The target was a PH domain-containing protein.

Target sequence: MLTKEEKAWVKKLQKVLDECPSERLGFFTIGDPDVSIYDKTNEVDFDATVDLPVSIYEHDAELGSIRFPSNVHSVSG

Starting antibody Fv, numbered sequentially along each chain: VH: QVQLVQSGAEVKKPGASVKVSCKASGYTSTYGRINWMRQAPGQGLEWMGWIRLRKGKTTYADKFQGRVTFTLDTSISTAYMELSRLRSDDTAVYYCARGEYDPRTLAKLIEIWGQGTLVTVSS VL: DVVMTQSPLSLPVTLGQPASISCRSSQSLDEVVTLVQLHWYLQKPGQSPQLLIYLISKRASGVPDRFSGSGSGTDFTLKISRVEAEDVGVYYCMQNVHKRPTFGQGTKLEIK

A model of the two together, with the target as the first chain:
């Protein structure tokens, strides 16, 4: 179970995420603590046959990143 | 492995143009960018711009805007840099280099460099 | 454009001694990012530049662990714990955060 302090922290983080000022922000990770932020505005032009980071680089769509306190693991769908 | 092989040294007079070639061998990819840099004798590296491999879109450093043109001939895996209205201070070694975004690290690297092409501009 | 300023420009070092090279950017390189595109290159005499350190502190393949990088914001440092003869050359920092890569002026390391 989350501790009282962990639960409070999670609620604050969720509130900040809910306040995202824009719908153009996309997010991805490669399994490290960094979550990459990119511009989805023109993702219809992305080449669906290549990995997302390649399309992001090709279109100069990189915006930034956020570091989580631990690895953000990806699980296959 | 990928290699970039540049055309040979050139001697030019002021006011002329020069066209340097940069041929990729060993691996052909439609993604990434060819950067162009130069290095005057005893000086540091100066970025001139790039051309994207996929659609040939160019970006030029402000200093060279209007004097430099980058092109691609994808049929022979070759990029070109043409610099016009040459002056003596354009004497330099010109490099092409492949820029890639490494999806494993998210690094934006300029990792594969050609051997350089000396262009000498003298009157 | 982001201006990269290196110090010193000339670095004579005795074999086996440490060396340190500073690189300062005209703008913060980590304003909205934690993955800072700050890289170091070594150009040995008569050669093309080669990647040495990437993303501030990560060593490129084949680079010995006596090379290390650090820094944040506008201030970055390359350190060599014990200089060897093969380390002679010109060191460049380069930023690739703002779509237009820019290089420092270079630091010439030589054995005195």
């Amino acid at each position: 179970m989350l501790t009282k302090e962990e639960k409070a922290w999670v609620k604050k983080l969720q509130k900040v995420l809910d306040e995202c000022p824009s719908e153009r922000l996309g997010f991805f990770t490669i399994g490290d603590p960094d979550v990459s932020i990119y511009d989805k505005t023109n993702e219809v032009d992305f080449d669906a046959t290549v990995d997302l980071p390649v399309s992001i680089y090709e279109h100069d769509a990189e915006l930034g990143s956020i570091r989580f306190p631990s690895n953000v693991h990806s699980v296959s769908g | 492995q990928v290699q970039l092989v540049q055309s040979g040294a050139e001697v030019k007079k002021p006011g002329a143009s020069v066209k340097v070639s940069c041929k990729a061998s060993g691996y052909t990819s439609t993604y990434g960018r060819i950067n162009w840099m130069r290095q005057a004798p005893g000086q540091g590296l100066e970025w001139m711009g790039w051309i994207r491999l996929r659609k040939g879109k160019t970006t030029y450093a402000d200093k060279f805007q209007g004097r430099v043109t980058f092109t691609l001939d994808t049929s022979i895996s070759t990029a070109y840099m043409e610099l016009s209205r040459l002056r003596s201070d354009d004497t330099a070694v010109y490099y092409c280099a492949r820029g890639e975004y490494d999806p494993r690290t998210l690094a934006k690297l300029i990792e594969i460099w050609g051997q350089g092409t000396l262009v000498t501009v003298s009157s | 454009d982001v201006v990269m300023t290196q110090s010193p420009l000339s670095l004579p070092v005795t074999l086996g001694q440490p060396a340190s090279i500073s690189c300062r950017s005209s703008q913060s390189l980590d304003e909205v990012v934690t993955l800072v595109q700050l890289h170091w290159y070594l150009q040995k005499p008569g050669q093309s530049p080669q990647l040495l350190i990437y993303l501030i502190s990560k060593r490129a393949s084949g680079v010995p662990d006596r090379f290390s990088g650090s820094g944040s914001g506008t201030d970055f440092t390359l350190k060599i714990s014990r200089v060897e003869a093969e380390d002679v050359g010109v060191y460049y920092c380069m930023q690739n955060v703002h779509k237009r890569p820019t290089f420092g002026q270079g630091t010439k390391l030589e054995i005195k």

All structures and effects on binding described here were computed predictions, not measurements.

The first design combined the heavy-chain edit H:E100T with the light-chain edit L:V32F, and with both in place it was predicted to bind better. Old and new residues alike only grazed target Y57 from H:100 and made a backbone hydrogen bond to S65 from L:32 (target residues carry no prefix). Elsewhere, H:P103 gained contact with D51 and L:V33 lost contact with G64. Removing a negative charge near an acidic target may have helped, but the contacts offered no clear explanation. This design became the baseline, on which further edits were made until a better one replaced it.

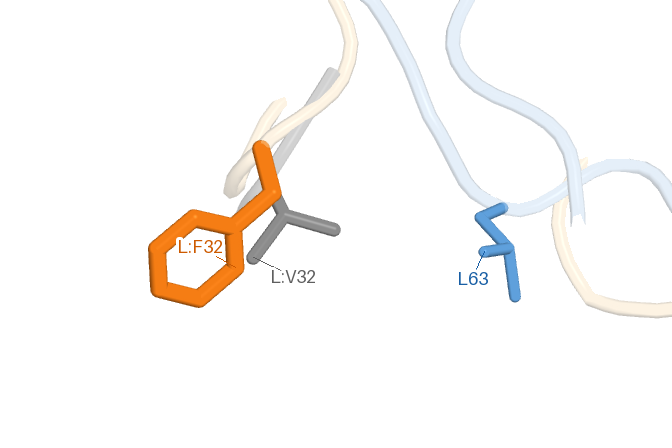
L:V32F is shown near L63, with the old side chain gray, the new one orange and the target blue. These views use one predicted model apiece and draw its polar contacts as dashes; a bond that most other predictions lack is treated as absent in the text.

H:R104Y left the Fv an equally good binder in the prediction. Arginine and tyrosine both merely brushed I30, suggesting a peripheral position in the third heavy-chain loop, CDR-H3. The edit was not kept.

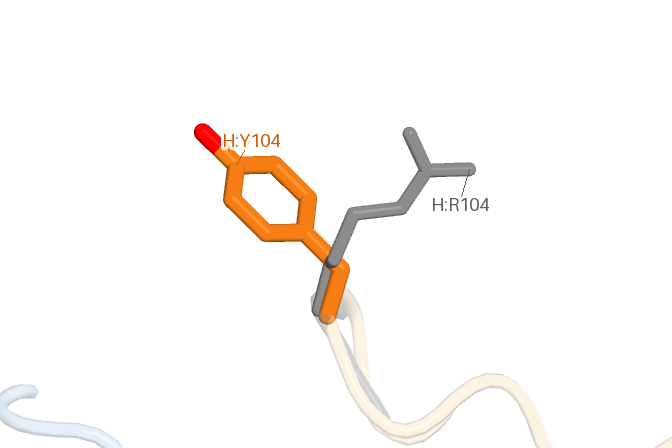
H:R104Y is shown with no target residue close enough to draw.

The H:Y31M and L:T34Q design was dropped, as its predicted binding was far worse. In the baseline, H:Y31 hydrogen-bonded to D47 and lay against V50, V54 and E58, while L:T34 hydrogen-bonded to D34, S65 and R67. The edited Fv could not be placed reliably on the target. Disruption of those bonds was a plausible cause, but neither edit could be blamed individually.

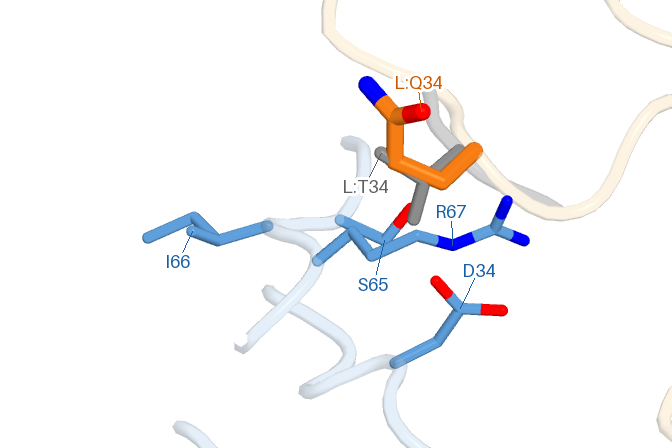
L:T34Q is shown with D34, S65, I66 and R67.

The H:Y101F and L:L35K form was predicted to grip the target more tightly. In CDR-H3, phenylalanine gave up the tyrosine's hydrogen bond to E62 but kept P53 and Y57 and added V54. In CDR-L1, leucine had rested against D34 and bonded through its backbone to S65, whereas lysine formed salt bridges with D32 and D34. Nearby, the backbone pairing with S65 shifted from L:F32 to L:V33. A nonpolar ring on a hydrophobic patch and a positive charge beside carboxylates both made chemical sense, though their contributions could not be separated. Both edits entered the baseline.

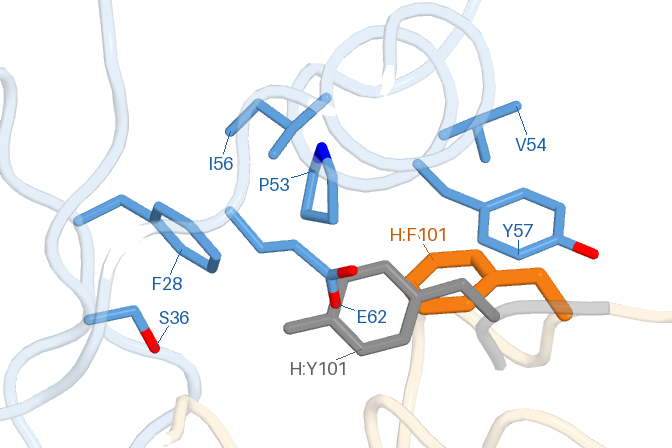
H:Y101F is shown among target residues including P53, V54, Y57 and E62.

With H:G99E in place, the Fv was expected to bind better. Glycine had scarcely reached Y57, whereas glutamate lay against it and formed a hydrogen bond. H:K57 also gained a salt bridge to D60, while H:R33 lost its bond to the Y57 backbone. The new reach to Y57 probably outweighed any cost of adding negative charge, and the edit joined the baseline.

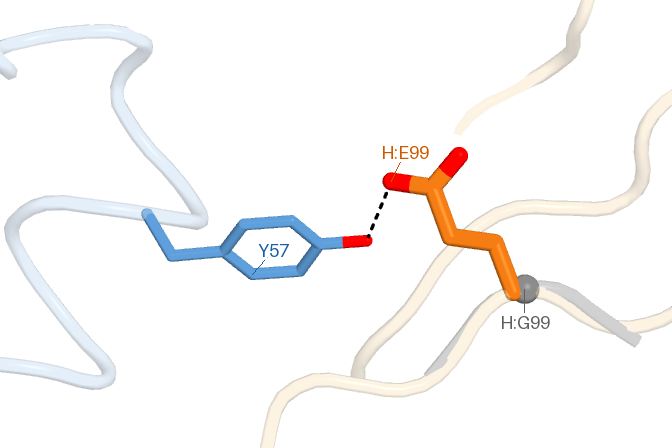
H:G99E is shown beside Y57.

H:Y31W and L:T34H left predicted binding about where it was. Tryptophan retained the contacts with V50, V54 and E58 but lacked the hydrogen bond to D47. L:T34 only skimmed the target in this baseline, while histidine met D34, I66 and R67 and bonded to S65. Gains and losses may have cancelled, and neither edit was kept.

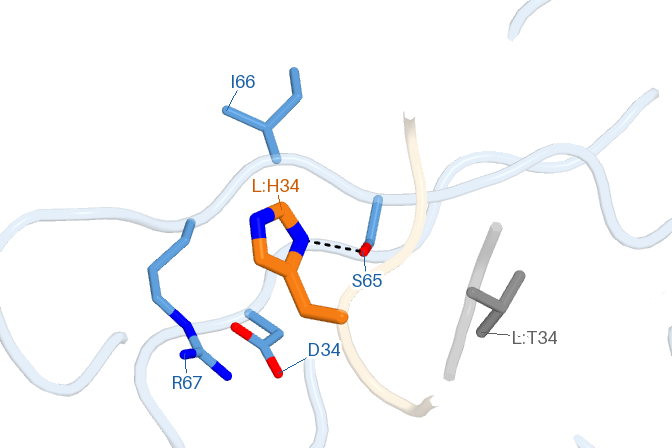
L:T34H is shown with D34, S65, I66 and R67, with the old binder laid onto the new pose.

The H:T105F and L:K99L design brought no clear computed gain or loss. Phenylalanine, like threonine, hardly met I30, and leucine rested against D60 as lysine had. That CDR-L3 lysine had made no salt bridge, which may explain why its charge was dispensable. The baseline stood.

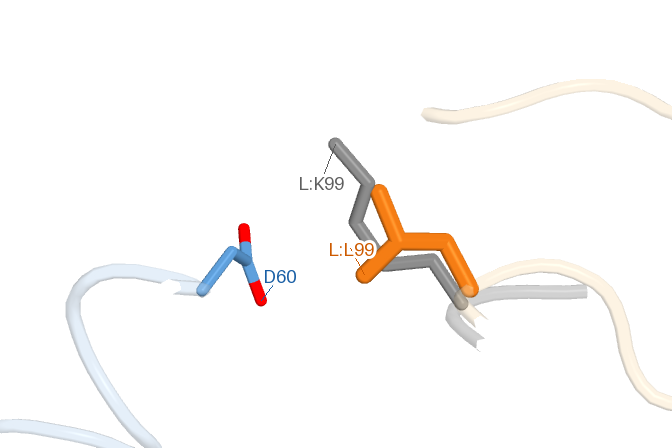
L:K99L is shown beside D60.

The H:F101L form was modelled as holding the target about as tightly as the baseline. Leucine covered the same P53, V54 and Y57 patch, suggesting that a hydrophobic side chain sufficed without an aromatic ring. Phenylalanine was retained.

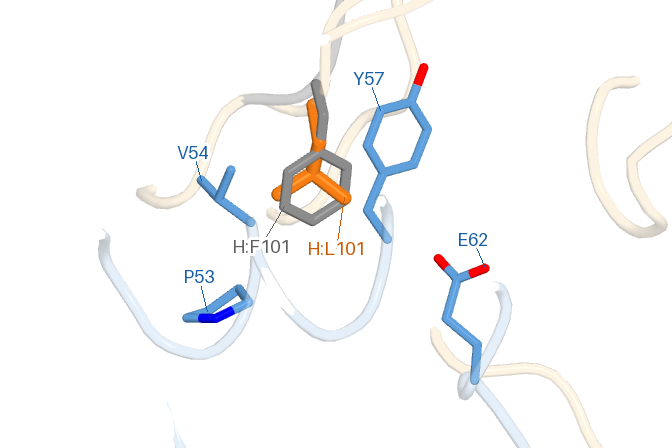
H:F101L is shown with P53, V54, Y57 and E62.

With H:F101Y and H:P103N in place, the Fv was predicted to bind worse. Tyrosine kept the phenylalanine's contacts, and asparagine kept the proline's contact with V54 while adding a hydrogen bond to D51. The contacts therefore did not explain the decline. Losing proline's rigidity or placing polar groups against a nonpolar patch might have contributed. Both edits were discarded.

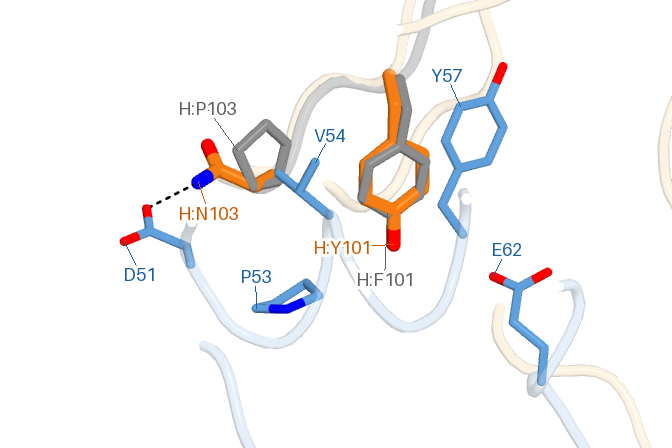
H:F101Y and H:P103N are shown with D51, P53, V54, Y57 and E62.

H:F101L together with H:P103I gave a binder of similar predicted strength. Leucine stayed on P53 and Y57, isoleucine lay against D51, and neither preserved the earlier contact with V54. Proline thus appeared replaceable, at least when both positions remained nonpolar. The baseline was unchanged.

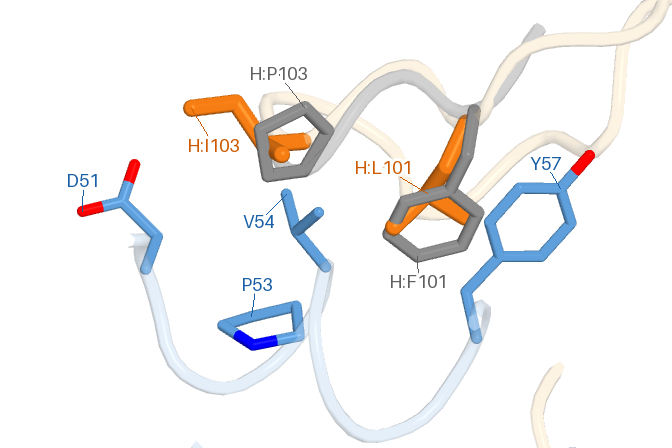
H:F101L and H:P103I are shown with D51, P53, V54 and Y57.

The H:T100V design neither gained nor lost appreciably in predicted binding. Neither threonine nor the similarly shaped valine made lasting contact with the target, so the hydroxyl seemed unimportant. Threonine stayed.

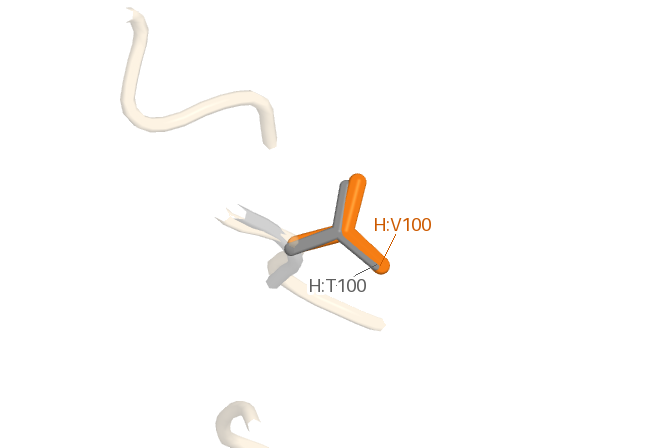
H:T100V is shown with no target residue near enough to include.

The H:F101Y and H:T105V form was expected to grip about as firmly as the baseline, and was not adopted. Tyrosine occupied the same hydrophobic patch as phenylalanine, and valine, like threonine, only grazed I30. This tolerance of tyrosine suggested, without proving, that H:P103N had driven the earlier decline and L:L35K the earlier gain.

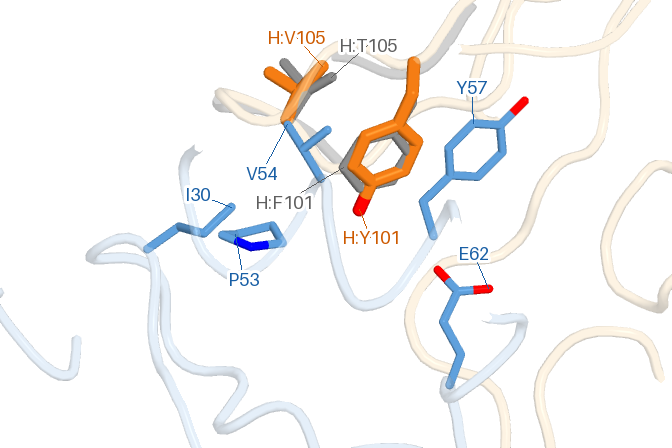
H:F101Y and H:T105V are shown with I30, P53, V54, Y57 and E62.

With H:G32A in place, computed binding was about the same. The glycine's backbone hydrogen bond to E58 disappeared, as did the salt bridge from H:K57 to D60, and alanine found no steady partner. H:R33 regained its bond to the Y57 backbone, perhaps compensating. The edit was set aside.

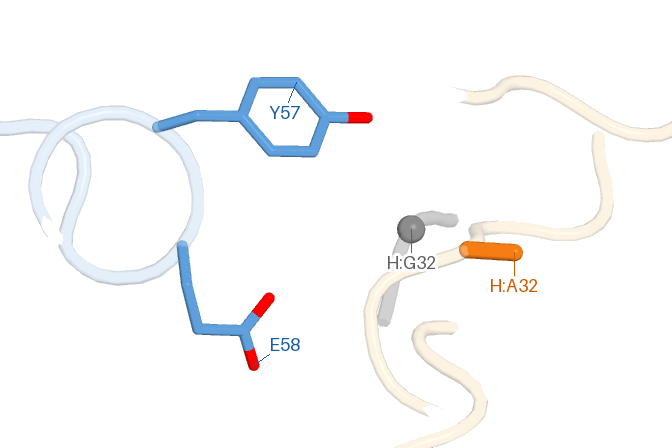
H:G32A is shown with Y57 and E58.

H:Y31R and H:R52E left the Fv a comparable binder by prediction. Arginine at H:31 replaced the tyrosine's hydrogen bond with salt bridges to D47 and E58, although contact with V54 was lost. Glutamate at H:52 gave up the arginine's salt bridge to D60 and bond to the E58 backbone, while H:R54 gained a bridge to E58. New charge pairs may have offset the lost ones. Neither edit was carried forward.

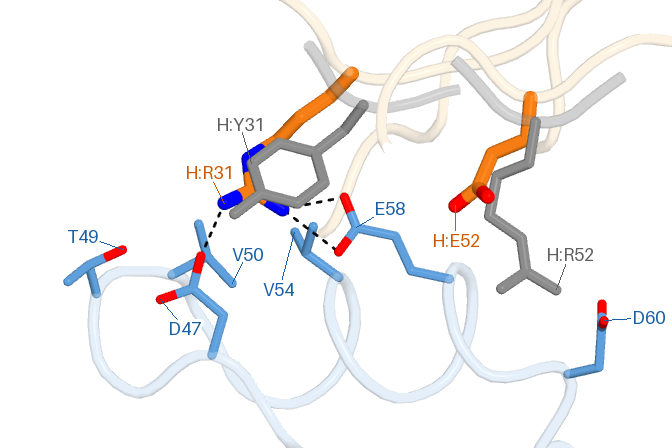
H:Y31R and H:R52E are shown with D47, T49, V50, V54, E58 and D60.

The H:G32D and H:E99D design was rejected for weaker predicted binding. Aspartate at H:32 lost the glycine's backbone bond to E58, and aspartate at H:99, a methylene shorter than glutamate, lost the hydrogen bond and close contact with Y57. Since alanine had shed the same E58 bond without penalty, the likelier causes were the shorter reach at H:99 or the added negative charge near E58.

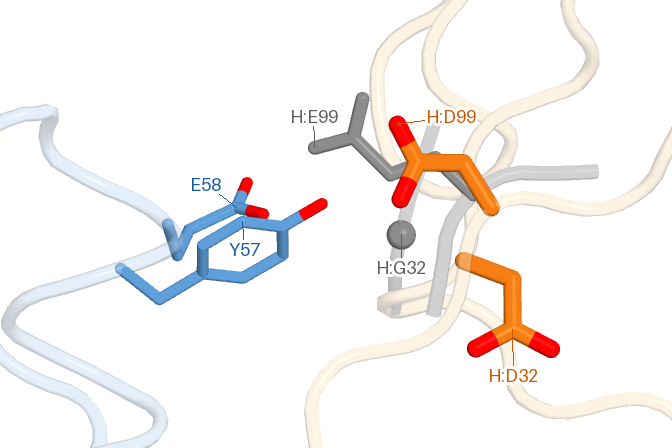
H:G32D and H:E99D are shown with Y57 and E58.

The H:R33Y and H:R54K form was predicted to hold the target less tightly. Lysine preserved the salt bridge from H:54 to D47. Tyrosine at H:33 still lay against Y57 but could not replace the arginine's bridge to D60, and H:R52 lost its own bridge to D60 as well. Weaker charge pairing around that aspartate was the likeliest explanation, although the edits were not tested separately. Both were discarded.

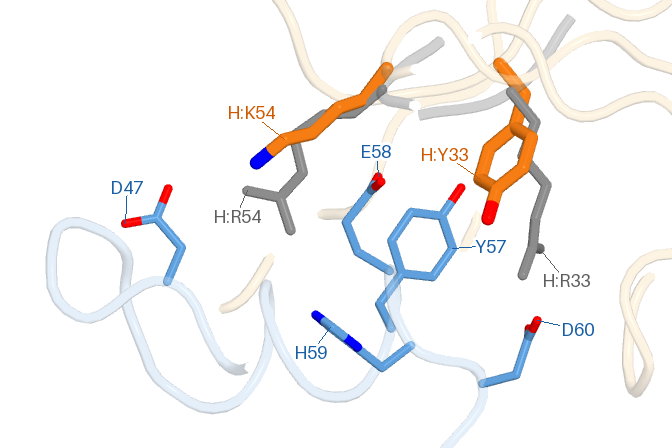
H:R33Y and H:R54K are shown with D47, Y57, E58, H59 and D60.

With H:Y31V in place, the Fv was expected to bind about equally well. Valine lost the tyrosine's contacts with D47 and V50, kept V54 and E58, and added Y57. As with tryptophan, the hydrogen bond to D47 appeared dispensable. The baseline was retained.

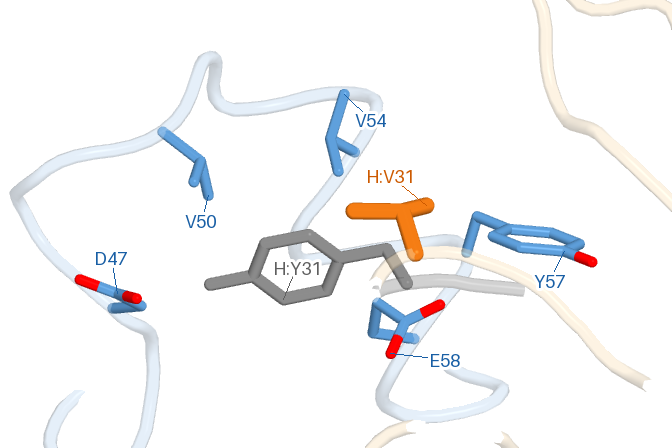
H:Y31V is shown with D47, V50, V54, Y57 and E58.

The best design overall carried H:G99E, H:E100T, H:Y101F, L:V32F and L:L35K. Its interface was modelled with confidence, and it was predicted to bind far better than the start.

Final sequence: VH: QVQLVQSGAEVKKPGASVKVSCKASGYTSTYGRINWMRQAPGQGLEWMGWIRLRKGKTTYADKFQGRVTFTLDTSISTAYMELSRLRSDDTAVYYCARETFDPRTLAKLIEIWGQGTLVTVSS VL: DVVMTQSPLSLPVTLGQPASISCRSSQSLDEFVTKVQLHWYLQKPGQSPQLLIYLISKRASGVPDRFSGSGSGTDFTLKISRVEAEDVGVYYCMQNVHKRPTFGQGTKLEIK

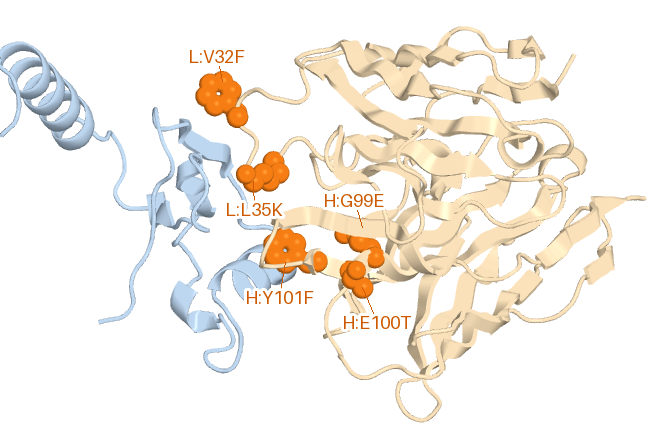
The final complex is shown with the target pale blue, the binder pale orange and the side chains that differ from the start as orange spheres.

Against this target, the predictions favored a hydrophobic center flanked by positive charges. At the center, H:101 covered P53, V54 and Y57 with phenylalanine, leucine or tyrosine, while the unedited H:L106 met F28, I30 and P53. Proline or isoleucine suited H:103, and glutamate at H:99 had the length to hydrogen-bond to Y57. Around them, H:R33, H:R52 and H:K57 paired with D60, H:R54 with D47, and L:K35 with D32 and D34, while the CDR-L1 backbone bonded to S65. Position H:31 accepted several kinds of side chain, and the edits at peripheral H:104 and H:105 offered no gain.

The predictions disfavored making both H:101 and H:103 more polar, shortening H:E99 while adding an acid near E58, and giving up salt bridges to D60 without compensation. They weighed most heavily against H:Y31M combined with L:T34Q. Each of these cautions came from paired edits and applied most securely to the pair.